Biochemist: The target is a two-component response regulator from Burkholderiales: MSALPVIAIVDDDASVRTAVGRLLRSIDLEVRLYDCGQALLDDIGTAEPDCVVTDIRMPGLSGFELCAALRRRGMDVPVIVMTAYVQEGFAQRASEAQATCFIQKPFADTQLIACIEHALGDGAARR

The starting minibinder is: NPPGFSESFEIFINRKLLKTPRAIRRQARRLERFAYRVYGLDPDDPVEVEVEVGEHFVTFTVYVN

Folding the sequences together gives this model.
């Protein structure tokens, strides 16, 4: 039996972490939950996830800073950013951080799943 | 929504990952297939994928009935 793709979920809102985790497990994905970006970075040496889903505004590292930190470590793991608000300049900042995809909260389950399937399709060849 | 479509969703994919027109068309077809699967649509049900190439992200808007 093949190992399930592993999605790291980074969000300081416990309700969002739980809801997203439940959704992704329901579609045969393994999830790892983190309440901040540093927690992910501390754990990532064990095994790189197949995709990271992160909120932008969090205490400590922002989602953009988390993405940059992953890239500095030589990791090209896909990063999906979730944001409550898309304002002028957001797309440029997300692109500069090398985010793979973004979605705006509140989002439909289908939006998140579509982004993850895009990321894993590209990520499958890179594993 | 265009006539004949009651629902839609958008996704935004970094343009650096969709470097060619072929890559963009491939992604649009993947989203079309995704929509048929997730919404349980018959092959005859219409799905339309609208593509807007922005400066930094490509926006895909998927319309379903």

Structural biologist: All structures and outcomes here come from computation, not from measurement.

Biochemist: The first step is R30K, in the binder's helix, where Arg30 hydrogen-bonds to the backbone of target Glu117. What happens?

Structural biologist: The ranking hardly moves, so Arg30 stays. Lysine loses that bond and only grazes target Asp122, suggesting the bond contributes little.

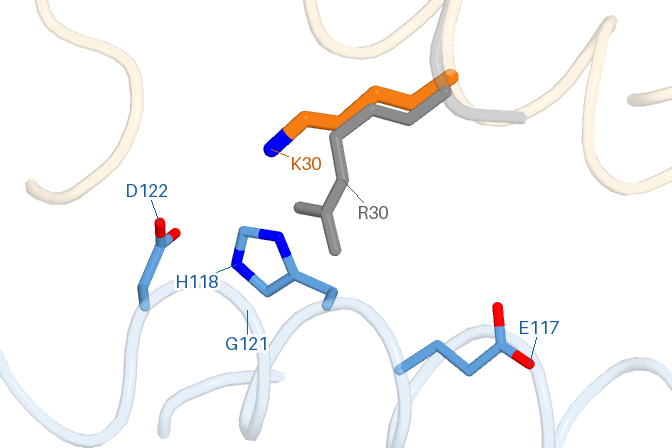
R30K near target Glu117, His118 and Asp122, with the old side chain gray, the new one orange and target residues blue. Only one of the repeated predictions is pictured each time, with dashes for its possible hydrogen bonds; the description keeps to bonds found in a majority of the models.

Biochemist: What about F34P with V38I? From the helix, Phe34 rests against target Thr110, Ile113, Ala114 and Glu117, while Val38 just brushes Thr110.

Structural biologist: The pair ranks worse and is dropped. Ile38 meets target Thr110, but Pro34 makes no lasting contact, and binder Arg37 loses its salt bridge to target Glu117. Proline removes a broad nonpolar surface and may distort the helix, though its effect isn't isolated.

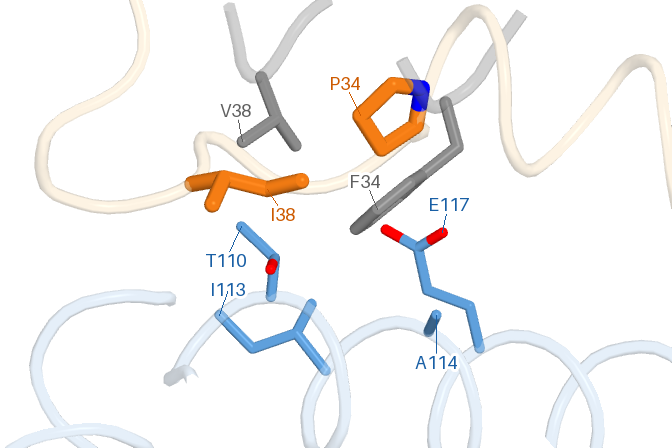
F34P and V38I opposite target Thr110, Ile113, Ala114 and Glu117.

Biochemist: Next come F12I and L31V. Phe12, in the binder's first strand, lies against target Phe102 and hydrogen-bonds with it backbone to backbone; helix residue Leu31 skims target Ala114.

Structural biologist: This variant ranks far worse, and the model cannot place it confidently on the target. Strand pairing or the binder's own packing might suffer, but there are no reliable contacts to judge by.

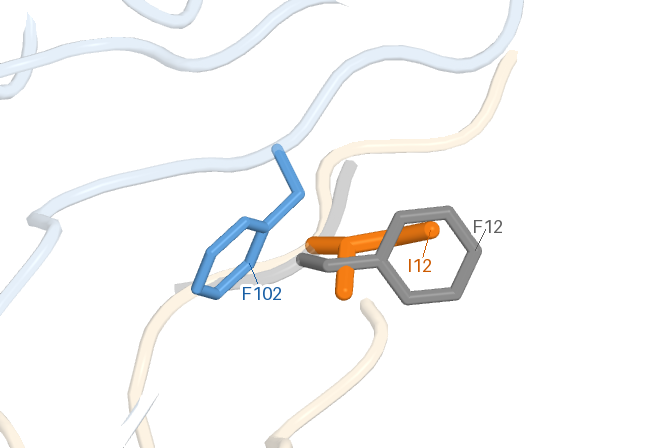
F12I beside target Phe102.

Biochemist: And F57H? Phe57, in the binder's third strand, covers target Ala91, Ala94, Ser95 and Phe102.

Structural biologist: It is predicted to impair binding. His57 keeps target Ala91 and Phe102 but loses Ala94 and Ser95. This largely nonpolar patch probably prefers the bigger, more hydrophobic ring.

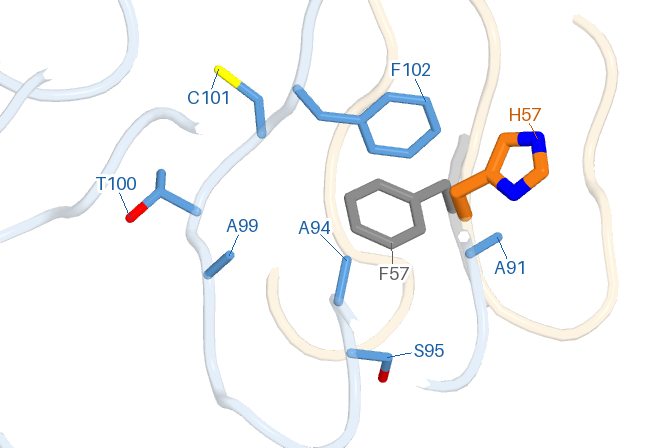
F57H among target Ala91, Ala94, Ser95 and Phe102.

Biochemist: Back at the strand residue paired with target Phe102, how does F12D fare?

Structural biologist: By the model, it is far less likely to bind, and no dependable pose emerges. A negative charge may be costly beside the target's aromatic ring and backbone carbonyls.

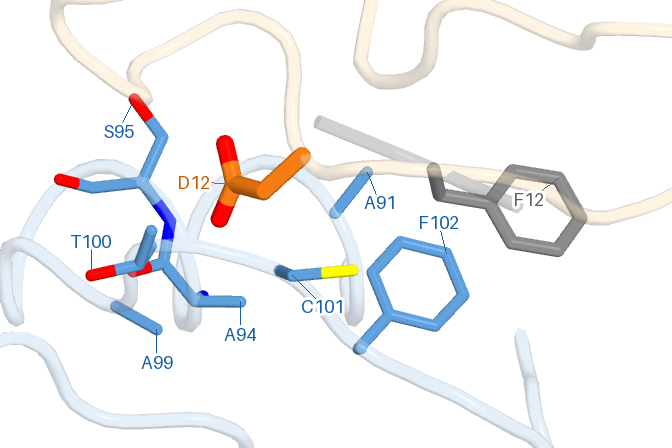
F12D laid onto the earlier design's pose, with target residues including Thr100, Cys101 and Phe102.

Biochemist: R37Y with F57L changes both the helix's salt bridge to target Glu117 and the ring over target Ala94 and its neighbors. The result?

Structural biologist: It underperforms in silico, so the starting sequence remains the working design. Tyr37 finds no stable partner, and Leu57, like histidine, retains only target Ala91 and Phe102. Hydrophobicity alone may not fill that patch, although the missing salt bridge could also be responsible.

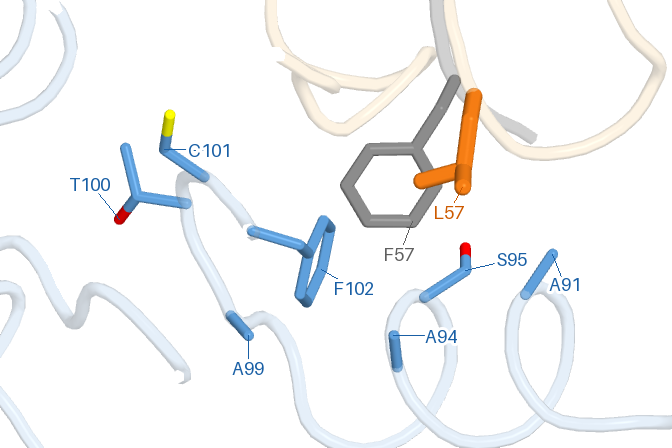
F57L facing target Ala91, Ala94, Ser95 and Phe102.

Biochemist: How about F9T with R30H? Strand residue Phe9 touches target Gln111, and Arg30 has its bond to the target backbone.

Structural biologist: They rank about level and aren't kept. Thr9 still touches target Gln111, and His30 leans on target Asp122. Neither original side chain seems essential.

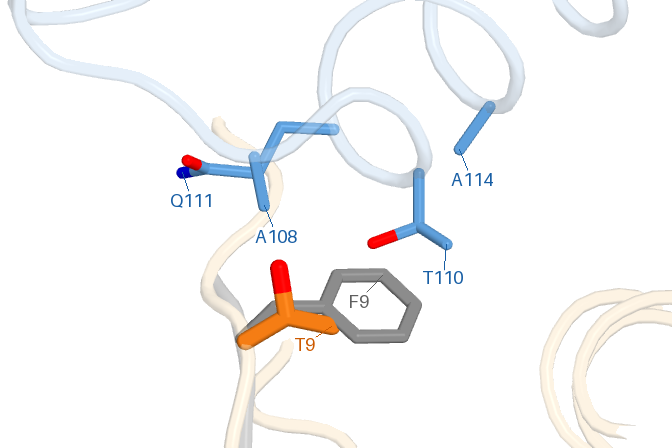
F9T near target Thr110, Gln111 and Ala114.

Biochemist: Now F12I comes with V38T, changing the residue against target Phe102 and the one grazing target Thr110.

Structural biologist: That ranks worse. Ile12 preserves the backbone pairing and packing, and Thr38 still scarcely reaches the target. Elsewhere, binder Phe9, Asn14 and His56 lose packing contacts, perhaps through a small shift that either replacement could cause.

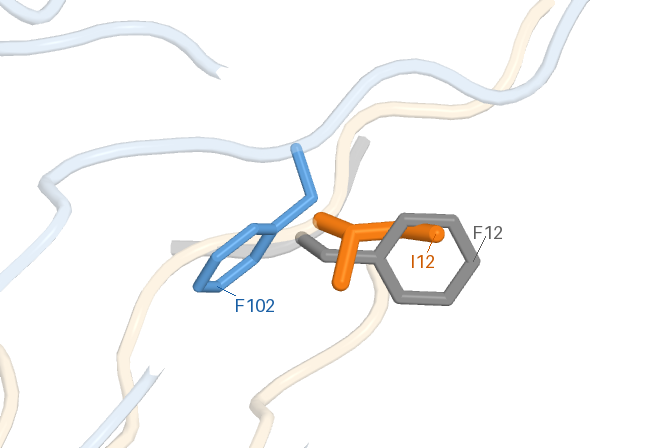
F12I next to target Phe102.

Biochemist: What does F12N do at that same contact with target Phe102?

Structural biologist: It is predicted to improve binding and enters the working design. Asn12 keeps the pairing and packing, and its side chain adds a hydrogen bond to the backbone of target Phe102. Its neutral amide can donate such a bond, unlike the side chains of phenylalanine, isoleucine or charged aspartate, which may explain the difference.

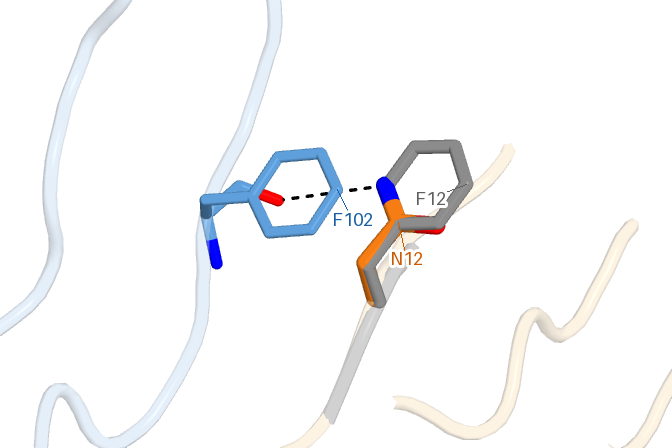
F12N alongside target Phe102.

Biochemist: And R30K on this background? Binder Arg30 now has a salt bridge to target Asp122 as well as its bond to target Glu117.

Structural biologist: Again there is little change, and arginine stays. Lysine gives up both interactions and merely brushes Asp122. They may be worth little because water competes for them.

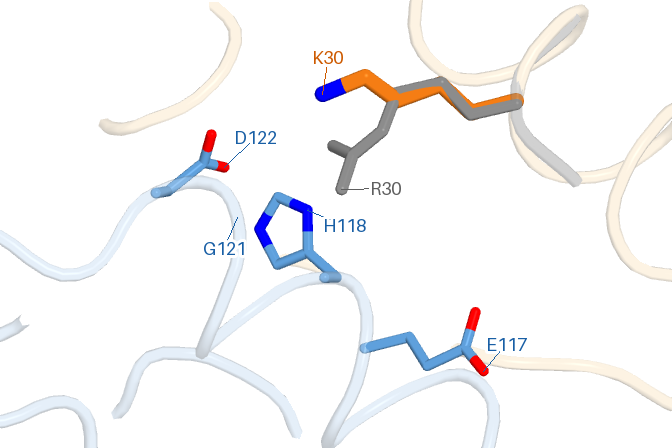
R30K with target Glu117, His118, Gly121 and Asp122.

Biochemist: F34H swaps the helix ring lying on target Ile113, Ala114 and Glu117. How does it compare?

Structural biologist: It underperforms by a wide margin in silico. Yet His34 still touches target Ile113 and Ala114, and hydrogen-bonds to Glu117 and the Thr110 backbone. Contacts alone don't explain the drop; the new bonds may not repay the cost of taking a polar ring out of water.

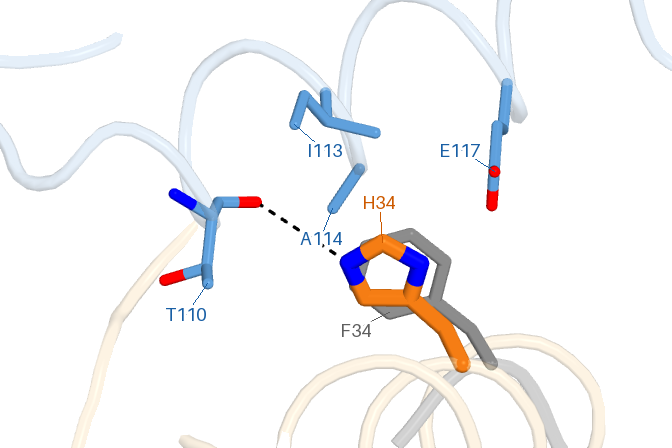
F34H against target Thr110, Ile113, Ala114 and Glu117.

Biochemist: What of F9E with N12F, at the strand positions touching target Gln111 and Phe102?

Structural biologist: The model makes binding far less likely. Both positions keep their packing, but Asn12's side-chain bond is gone, and binder Ile11 loses target Cys115. Undoing F12N probably accounts for some of the loss, and a charge at position 9 may add to it.

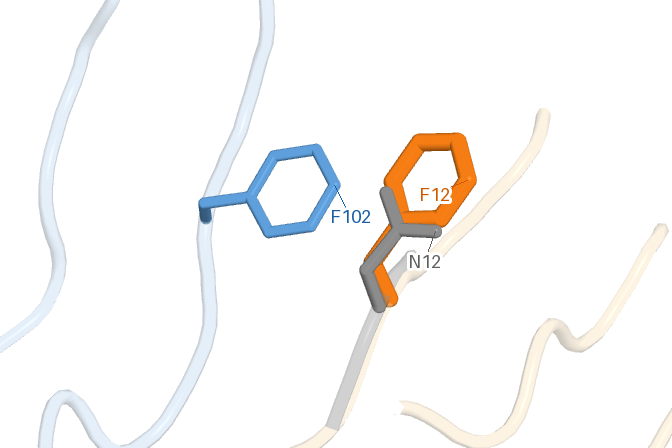
N12F beside target Phe102.

Biochemist: A28V alters a helix residue with no persistent target contact. Does it matter?

Structural biologist: The ranking is essentially unchanged, so Ala28 remains. Valine doesn't engage the target either, which presumably explains it.

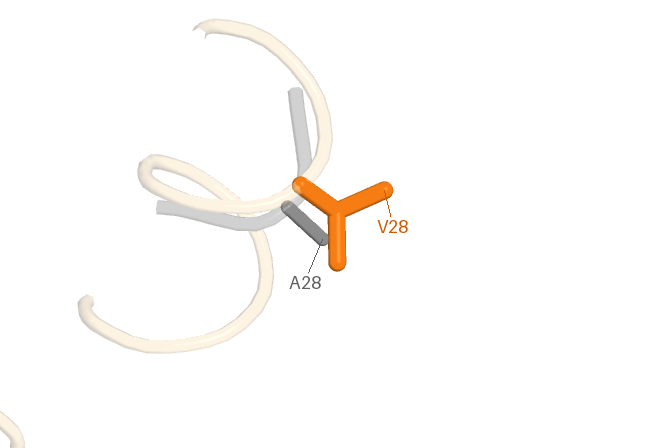
A28V, with no target residue near enough to draw.

Biochemist: Also on the helix, Q27E comes with V38Y. Gln27 touches and hydrogen-bonds to target His118, while Val38 hardly reaches target Thr110.

Structural biologist: Together they outperform the working design in silico, and both carry forward. Glu27 keeps the same interactions with His118, while Tyr38 and binder Phe9 now sit against Thr110. Tyrosine's reach may help, as may a carboxylate beside histidine, but this step can't separate them.

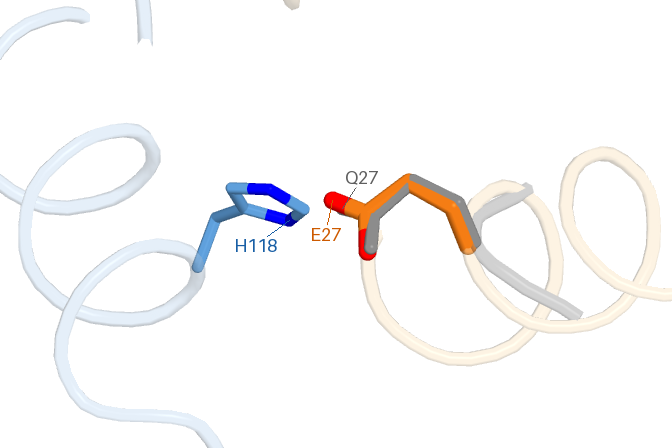
Q27E next to target His118.

Biochemist: Then Y39F, where the binder's Tyr39 also rests on target Thr110?

Structural biologist: It is roughly a tie, and Tyr39 is retained. Phenylalanine makes the same contact, so the hydroxyl appears dispensable.

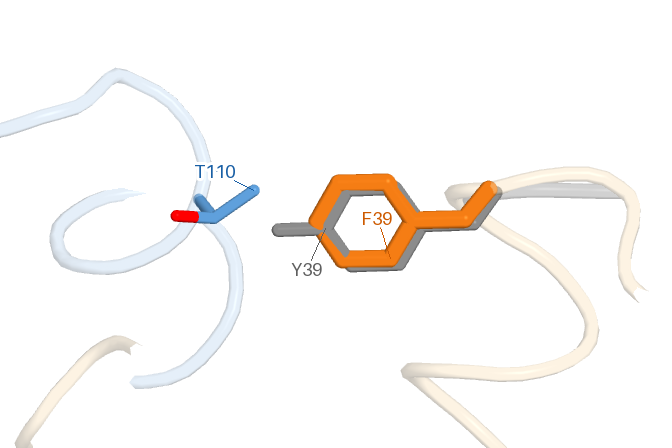
Y39F near target Thr110.

Biochemist: L17G and H56F both fall in binder loops. Leu17 contacts target Thr100, and His56 lies over target Ala91, Gln92 and Ser95. What follows?

Structural biologist: The variant ranks better and becomes the working design. Gly17 lets go of the target, Phe56 covers the same residues as histidine, and binder Lys16 gains a hydrogen bond to the backbone of target Ser95. Glycine may let the loop adjust, or phenylalanine may pack more favorably; neither can be credited alone.

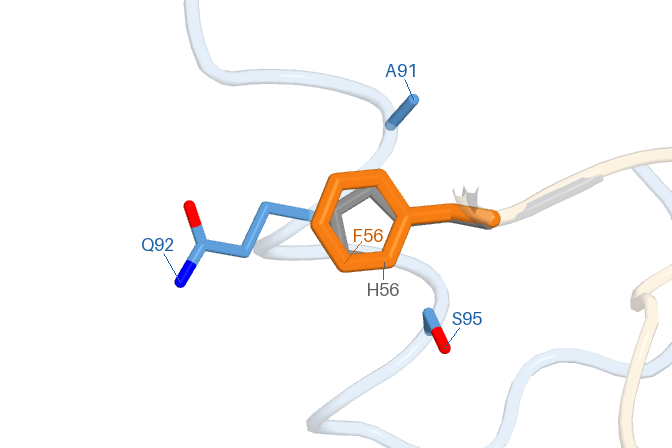
H56F over target Ala91, Gln92 and Ser95.

Biochemist: Which design is best overall?

Structural biologist: That one, carrying F12N, L17G, Q27E, V38Y and H56F. It ranks far better than the start, and its interface is confidently predicted: NPPGFSESFEININRKGLKTPRAIRREARRLERFAYRYYGLDPDDPVEVEVEVGEFFVTFTVYVN

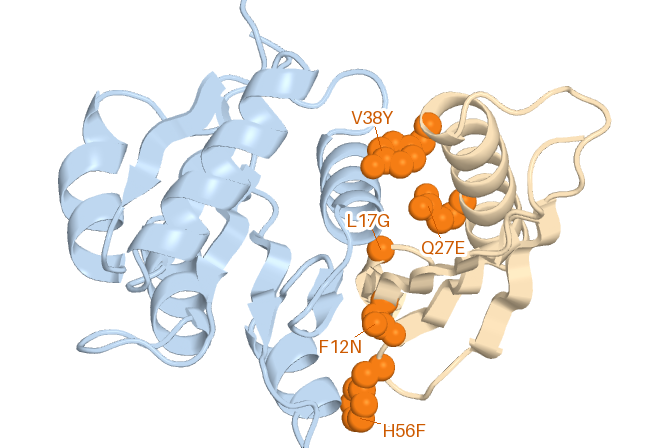
The final complex, target pale blue and binder pale orange, with side chains that differ from the start as orange spheres.

Biochemist: So what does this target want from a binder?

Structural biologist: The predictions favor a strand whose residues 12 and 14 pair with the backbone of target Phe102 and Thr100, while binder Ile11 and Ile13 lie against the target helix bearing Ala114 and His118. Asparagine is the best residue tried at 12, although its extra hydrogen bond isn't evident in the final model.

They also favor phenylalanine at binder position 34, over target Ile113 and Ala114, and at 57, over target Ala91, Ala94 and Phe102. On the binder, Glu27 with Tyr38, and Gly17 with Phe56, are supported only as pairs. Arg37's salt bridge to target Glu117 seems worth keeping, though it is never tested alone, while binder positions 28, 30 and 39 tolerate the replacements tried.

The predictions argue against aspartate at 12 and histidine at 34 or 57. Less directly, since they come in paired replacements, they disfavor glutamate at 9, isoleucine at 12, proline at 34 and leucine at 57. On this target's nonpolar patches, a well-fitted hydrophobic ring appears to be worth more than added hydrogen bonds.